Biochemist: The target is a gammaproteobacterial phosphate ABC transporter substrate-binding protein: MMLAKPLRVLGIVGALMAGTADAQVVTVVAADSPIDTLSRREVANIFLGKARQFPDGRPAQPIDLPETSAQRSAYYLAISDKHPADLKAYWSKMIFTGRGQPPPVVDDAEAMKNTLARQPNAIGYIDDAALDARVKVVVVR

The starting minibinder has 76 residues: MEEELEKLFEKYKDKELSILEHLKILEKFLGPYISEKVKEAVKFLESLFKDDDRKLTFKEFIKRFRAFLKFFLSSQ

Predicted starting complex, target first:
């Protein structure tokens, strides 16, 4: 029956399209960091400058990718529901009111991993495809 | 522009005005001397602080405005 063959082809195309998943951006720290798990709120508070410490009292230094980075946009949307324009407005208010500064910026995933490996109090994010032995994934619950 | 800012400082240094009031004064007296990017920055701040009635001295305002401009223009 001719109708069944087109339906099978459509199913195969649908499966191929479903194979193109969105990039997964993961929270990372130095490989030897004692931090294993953080809540979404704890991560958001660190990256938005509302907390200067990890929950265990150790200093926390968030590190950002550039404003143009798709990973940055995806990360802040996931942890805080903030789009890039929301972040620009947020930090503009924080800077103008003297309440804080945005995180320092590194150029890319390689720079992020090197920074985290050298700074035991740093926390960042990268695409999960860029993971290697320099860093450890923090489980965000 | 530095010279014009000093004239504004001398005139307004002891006044406490809202952020929006300071921005309006800046536009009125320095508008002919500031770039389009700085005008965009001023309009952006006006929208952020349109309902904010906190008072600042001109000295406090200018200090924060310079910090904001450094951030705003570097992110373009």
């Amino acid at each position: 029956m001719m109708l069944a063959k087109p339906l099978r082809v459509l199913g195969i195309v649908g499966a191929l399209m479903a194979g193109t998943a969105d990039a997964q951006v993961v929270t990372v720290v130095a490989a030897d960091s004692p931090i294993d798990t953080l809540s979404r709120r704890e991560v958001a508070n660190i990256f938005l400058g509302k907390a200067r410490q990890f929950p265990d009292g150790r200093p926390a230094q968030p590190i950002d990718l550039p404003e143009t980075s798709a990973q940055r946009s995806a990360y802040y949307l996931a942890i805080s529901d903030k789009h890039p324009a929301d972040l620009k407005a947020y930090w503009s208010k924080m800077i103008f009111t003297g309440r804080g500064q945005p995180p320092p910026v590194v150029d890319d995933a390689e720079a992020m991993k090197n920074t985290l490996a050298r700074q035991p109090n740093a926390i960042g994010y990268i695409d999960d495809a860029a993971l290697d032995a320099r860093v450890k994934v923090v489980v965000v619950r | 522009m530095e010279e014009e800012l000093e004239k504004l400082f001398e005139k307004y240094k002891d006044k406490e005005l809202s952020i929006l009031e300071h921005l309006k004064i800046l536009e009125k007296f320095l508008g002919p001397y500031i770039s389009e990017k700085v005008k965009e920055a001023v309009k952006f701040l006006e929208s952020l602080f349109k309902d904010d009635d906190r008072k600042l001295t001109f000295k406090e305002f200018i200090k924060r405005f310079r910090a904001f401009l450094k951030f705003f223009l570097s992110s373009q």

Where do they meet?

Structural biologist: Mostly along a target helix that includes Lys88 through Thr97. The binder's Ile19, Leu45, Phe49, Phe61, Arg64, Phe65 and Phe68 surround target Phe96, while its Phe44, Leu48, Phe71 and Phe72 cover the adjoining surface. All structures and binding outcomes here are computed predictions, not assay results.

Biochemist: In the first round, does the F72S variant bind more tightly than the starting design?

Structural biologist: No, far less tightly, the prediction says. Binder Phe72, in helix 4, rests against target Lys88, which serine hardly reaches. The lysine's long hydrocarbon stem probably needs a larger partner.

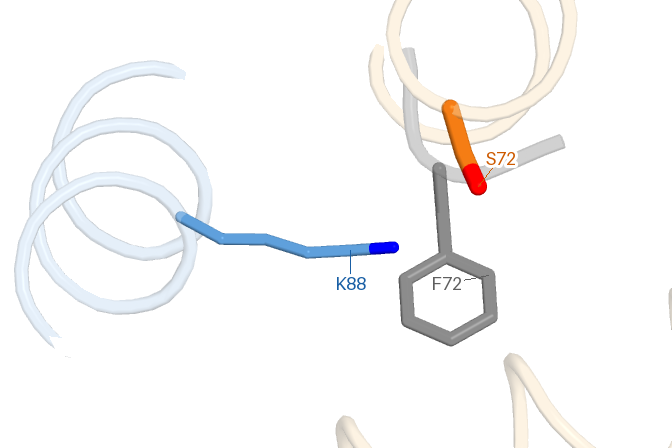
F72S beside target Lys88, with the old side chain gray, the new one orange and the target blue. Throughout, dashed lines are the polar contacts of just the one model drawn; some don't hold up in repeat predictions, and the text doesn't count them.

Biochemist: Is the E27M, L56M variant a poorer binder than the start?

Structural biologist: No, it is predicted to be better, and becomes the running best. Binder position 27 has no lasting target contact either way, and loop position 56 loses a faint touch on target Phe96. These contacts don't explain the gain.

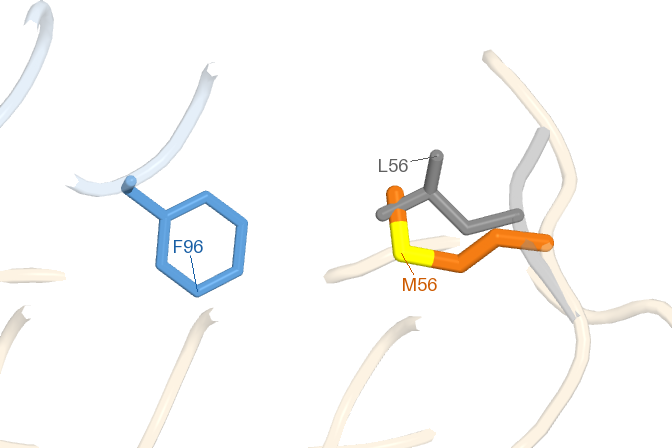
L56M near target Phe96.

Biochemist: How would L45M, F61M, F71T and F72Y change the interaction?

Structural biologist: They would be expected to weaken it greatly, leaving no reliable bound arrangement. The original residues contact target Phe96, Lys88 and the patch around Trp91, so several supports change together and none can be singled out.

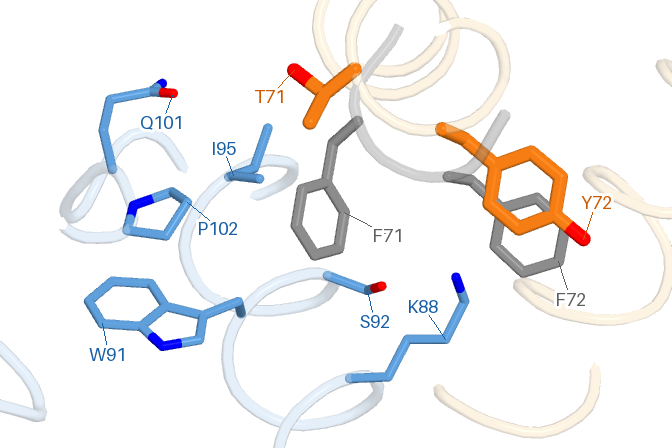
F71T and F72Y with target Lys88, Trp91, Ser92, Ile95 and Pro102.

Biochemist: Does F44Y weaken or strengthen the association?

Structural biologist: Neither, as modelled, so it isn't kept. Binder Phe44, in helix 3, lies against target Lys88 and Ala89. Tyrosine keeps the lysine contact and swaps packing on Ala89 for a hydrogen bond to its backbone, apparently an even trade.

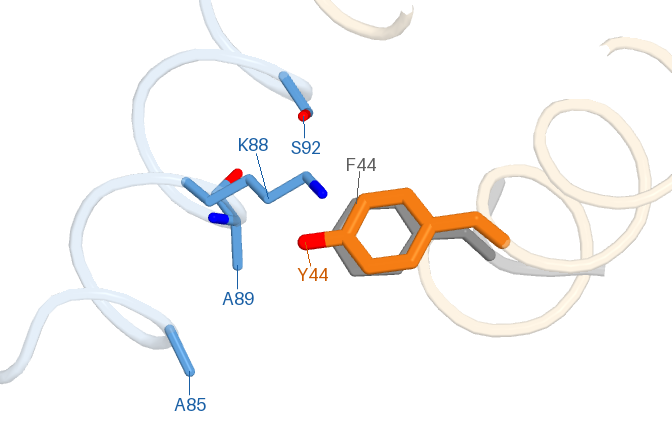
F44Y with target Ala85, Lys88, Ala89 and Ser92.

Biochemist: Is I19T an improvement over the running best?

Structural biologist: Yes, a predicted improvement, and it carries forward. In binder helix 2, the smaller, more polar threonine meets target Phe96 as isoleucine does. Binder Arg64 meanwhile loses its hydrogen bonds to the backbone of target Phe96 and Thr97, and its packing on Thr97, so the contacts leave the gain unexplained.

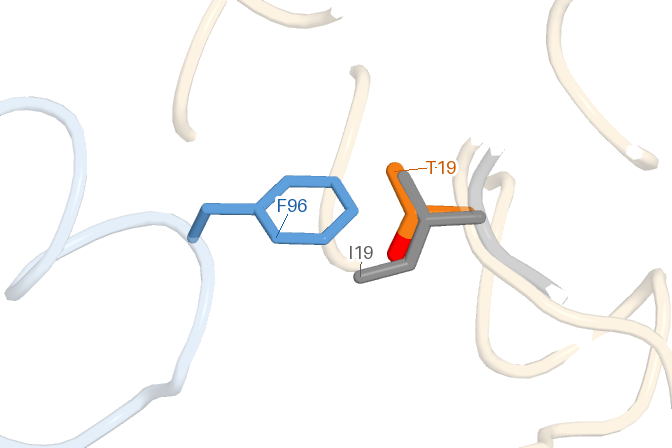
I19T beside target Phe96.

Biochemist: Would leaving K13P with F44Y out of a panel mean missing a better binder?

Structural biologist: No, computed binding is about the same. Binder loop position 13 stays off the target, and Tyr44 again bonds to the backbone of target Ala89. Neither is kept.

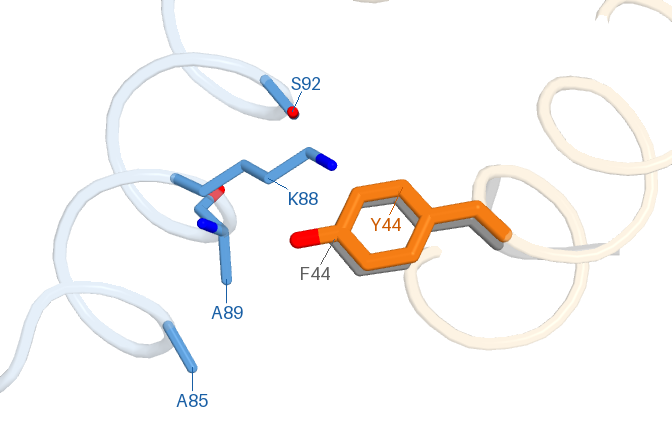
F44Y near target Lys88 and Ala89.

Biochemist: Does the F44P variant bind more tightly than the running best?

Structural biologist: No, it is predicted to bind far less tightly, and its placement becomes uncertain. Proline removes the ring covering target Lys88 and Ala89 and, lacking a backbone amide hydrogen, may also distort binder helix 3.

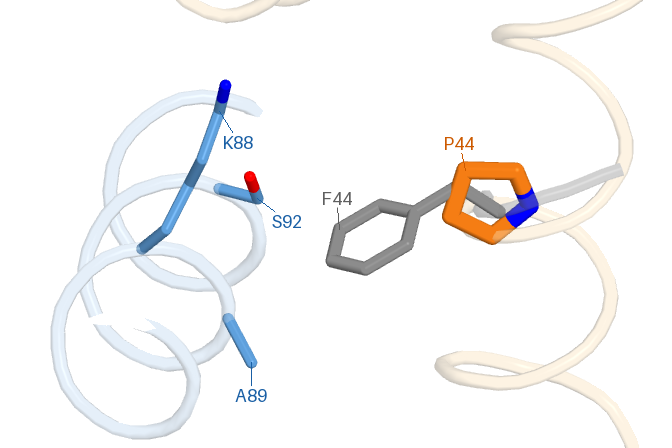
F44P with target Lys88, Ala89 and Ser92.

Biochemist: Is the variant with F44Y alone a poorer binder, now that the binder has Thr19?

Structural biologist: No, it is modelled as equivalent, so Phe44 stays. Either ring covers target Lys88, and the hydroxyl's bond to target Ala89 may only repay the cost of taking it out of water.

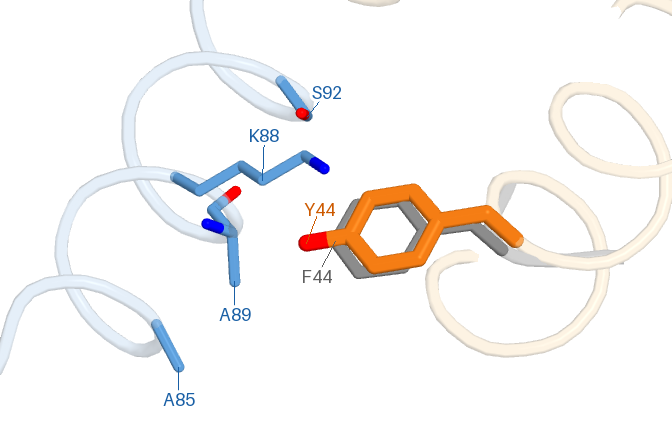
F44Y alongside target Lys88 and Ala89.

Biochemist: How would F44G, F49M, F68L and F71L change the interaction?

Structural biologist: They would sharply weaken predicted binding, and no dependable complex emerges. Four binder rings that span the target helix from Lys88 to Thr97 vanish together. Smaller or more flexible replacements probably cannot fill that space.

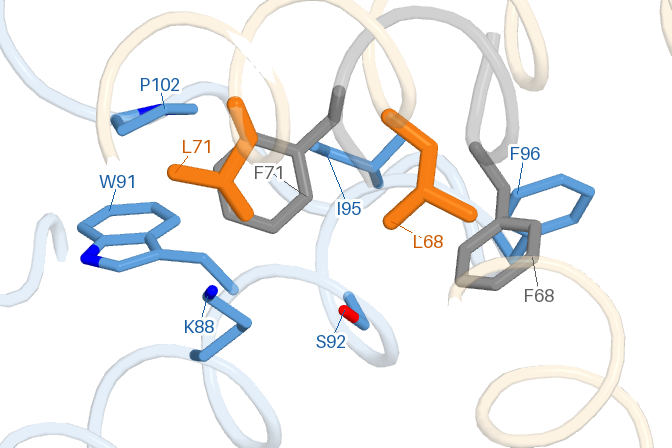
F71L and F68L with target Trp91, Ser92, Ile95, Phe96 and Pro102.

Biochemist: Does R64Q with F65L weaken or strengthen the association?

Structural biologist: It weakens it greatly in the prediction. Yet binder position 64 still presses on target Phe96, and 65 still grazes it. Binder Ser75 even gains a hydrogen bond to target Lys88, and binder Arg54 is no longer near the like-charged target Arg99. The contacts don't account for the loss.

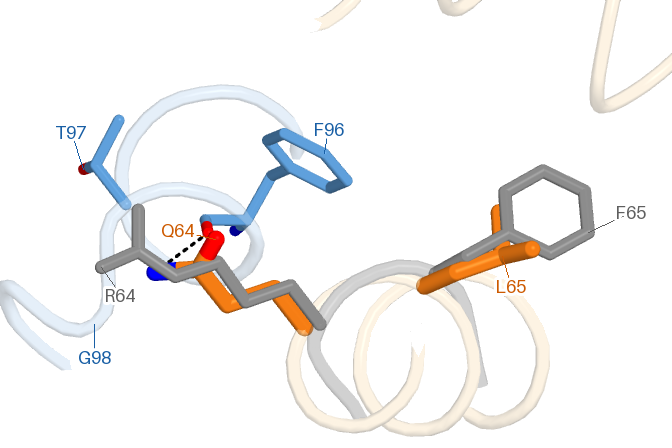
R64Q and F65L with target Phe96, Thr97 and Gly98.

Biochemist: Is the L45F, L48S, M56V, R64E variant an improvement?

Structural biologist: No, it is a large predicted step backward, with no trustworthy docked position. In the running best, binder Leu45 and Arg64 contact target Phe96, Met56 brushes it, and Leu48 covers target Ala89 and Lys93. Crowding, lost hydrophobic surface or charge reversal could each contribute.

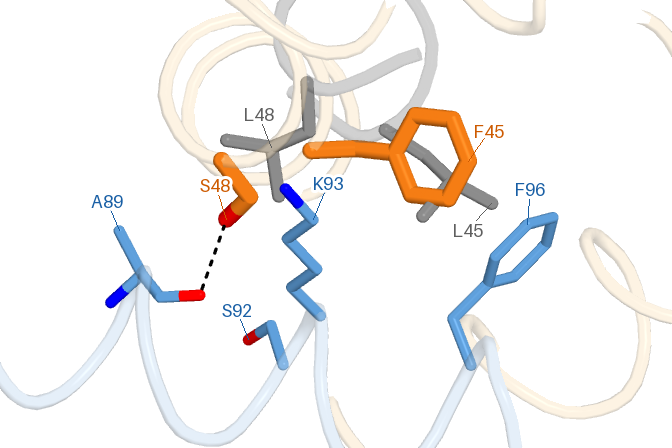
L48S and L45F with target Ala89, Ser92, Lys93 and Phe96.

Biochemist: Would skipping the L48V, F49Y, F65M, A67R variant mean missing a better binder?

Structural biologist: No, expected binding declines steeply. Binder Val48 loses target Ala89, and binder Tyr49 keeps target Phe96 but loses Lys93 and Thr97. The binder's Met65 remains marginal, while its Arg67 packs against target Ile95 and hydrogen-bonds to the backbone of Ile95 and Phe96. Those additions seemingly cannot replace the lost packing.

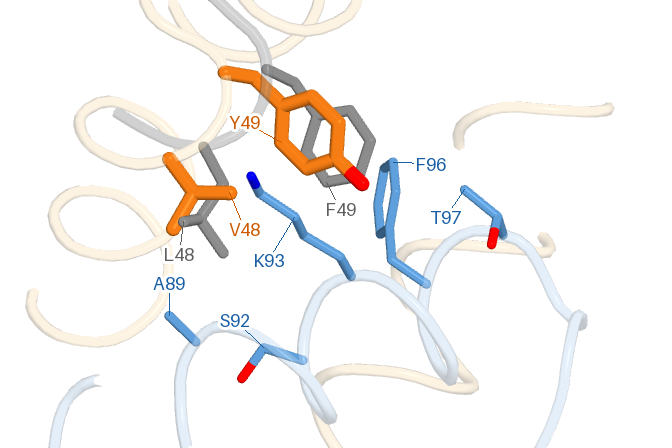
F49Y and L48V with target Ala89, Lys93, Phe96 and Thr97.

Biochemist: Does the S18T, L23A, I34M, Q76N variant bind more tightly?

Structural biologist: Yes, more tightly by prediction, and all four substitutions join the running best. Binder Gln76 only skims target Glu67 and Lys88, whereas Asn76 hydrogen-bonds through its backbone to Glu67, in a target loop. Binder Ser75 now bonds to Glu67 too. This anchor may help, though the other three substitutions, which make no steady contact, could act indirectly.

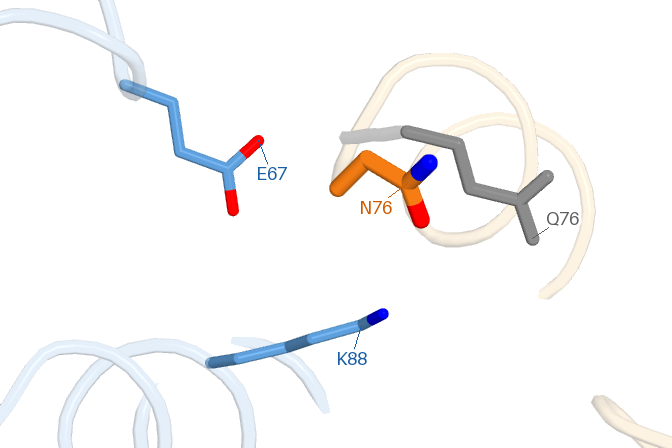
Q76N with target Glu67 and Lys88.

Biochemist: Is the L26V, F44Y variant a poorer binder than this running best?

Structural biologist: No, it is computed to be equivalent, and isn't adopted. Binder position 26 stays off the interface. Tyr44 makes its bond to target Ala89, while binder Ser75 loses its bond to target Glu67.

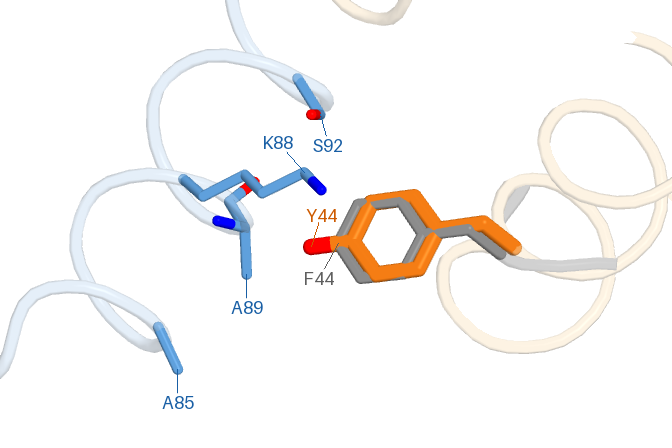
F44Y beside target Lys88 and Ala89.

Biochemist: How would E3K with R66K change the interaction?

Structural biologist: They likely wouldn't change it, going by the prediction, so the running best stands. Neither binder position engages the target before or after, which may be why even a charge reversal in helix 1 is tolerated.

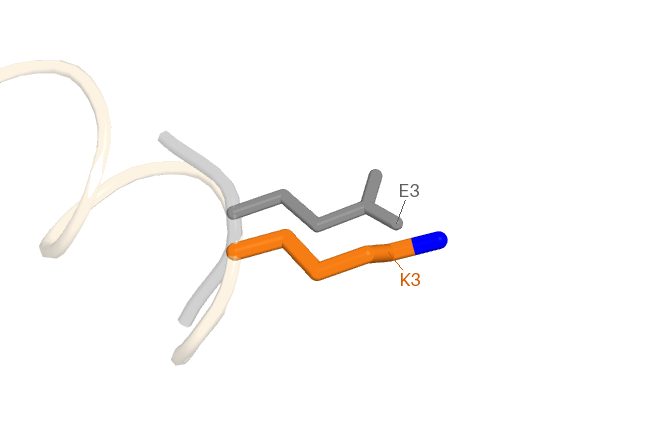
E3K, with no target residue close enough to draw.

Biochemist: Does F72Y alone weaken or strengthen the association?

Structural biologist: It is expected to do neither, and binder Phe72 stays. Tyrosine lies against target Lys88 just as phenylalanine does. Together with the serine round, that suggests the ring's bulk is what counts.

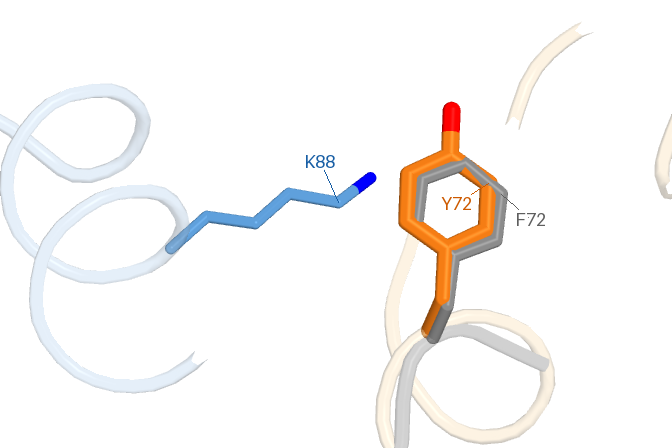
F72Y beside target Lys88.

Biochemist: Is R54K an improvement over the running best?

Structural biologist: No, it is modelled as on par, and isn't kept. Binder Arg54 sits in a loop near target Arg99, both positively charged, while lysine makes no persistent contact. Any repulsion there probably costs little.

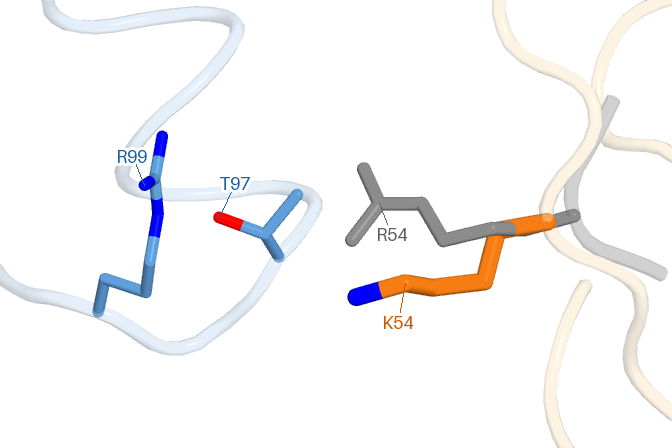
R54K with target Thr97 and Arg99.

Biochemist: Would omitting the T19V, K43E, F44Y, F65L variant mean missing a better binder?

Structural biologist: No, predicted binding falls a long way. In the binder, Val19 still meets target Phe96, Leu65 grazes it, Glu43 stays clear and Tyr44 bonds to target Ala89, but Ser75 and Asn76 both lose their bonds to target Glu67. Every variant replacing binder Phe65 fares badly, hinting that it supports the fold, although it never changes alone.

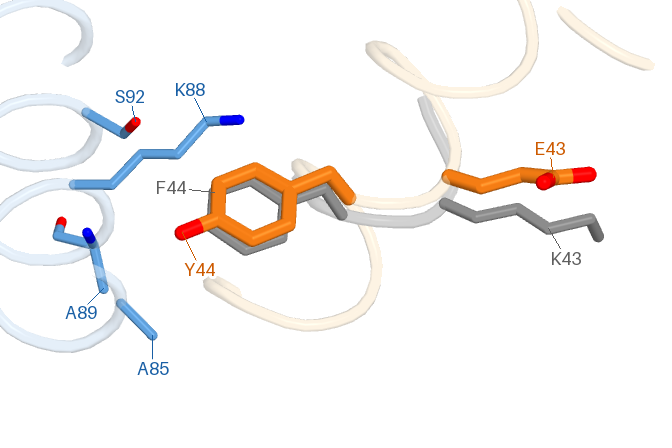
F44Y and K43E with target Ala85, Lys88, Ala89 and Ser92.

Biochemist: Does the F44Y, F72Y variant bind more tightly than the running best?

Structural biologist: No, about as tightly in the prediction, so neither is kept. Both rings still contact target Lys88. Tyr44 gains its bond to target Ala89, and binder Ser75 loses its bond to target Glu67.

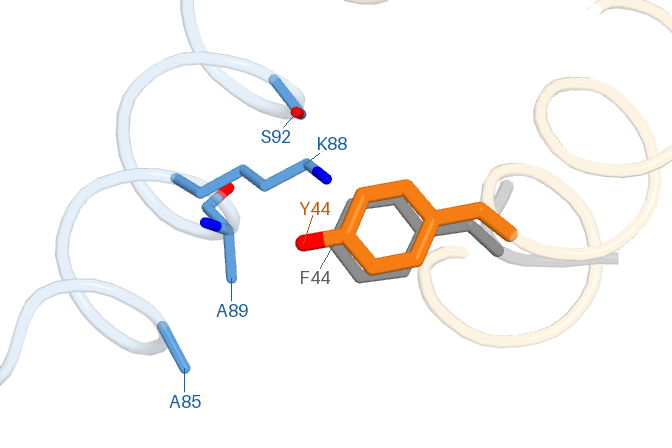
F44Y shown with target Lys88 and Ala89.

Biochemist: Which design is best overall?

Structural biologist: The one carrying S18T, I19T, L23A, E27M, I34M, L56M and Q76N. It has a confidently modelled interface, where binder Met56 now packs against target Phe96, and is predicted to bind far better than the start: MEEELEKLFEKYKDKELTTLEHAKILMKFLGPYMSEKVKEAVKFLESLFKDDDRKMTFKEFIKRFRAFLKFFLSSN

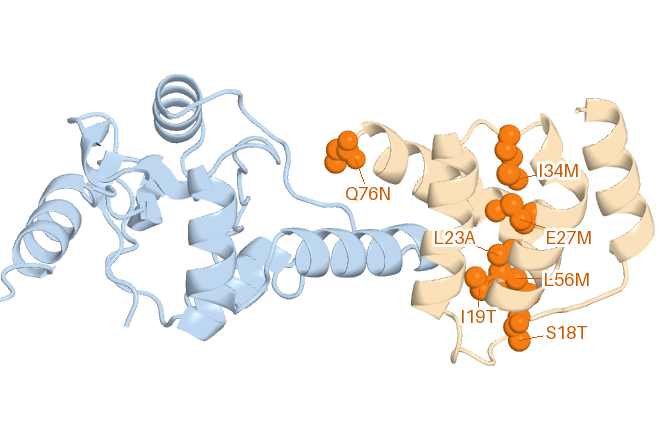
The whole final complex, with the target pale blue, the binder pale orange and side chains that differ from the start as orange spheres.

Biochemist: So what does this target want from a binder?

Structural biologist: The predictions favor a largely hydrophobic pocket around target Phe96, built from binder Leu45, Phe49, Met56, Phe61, Arg64 and Phe68, with threonine preferred to isoleucine at 19. Alongside it, binder Leu48 covers target Ala89 and Lys93, and binder Phe71 covers target Trp91, Ser92, Ile95 and Pro102. Most of these change only in groups, so their individual requirements are uncertain.

They also favor aromatic rings, phenylalanine or tyrosine, at binder positions 44 and 72 against target Lys88, and possibly a binder tail that hydrogen-bonds to target Glu67. They disfavor proline at 44, serine at 72, and combinations that strip out interface rings, shrink Leu48 or replace Arg64 or Phe65, even when new hydrogen bonds appear.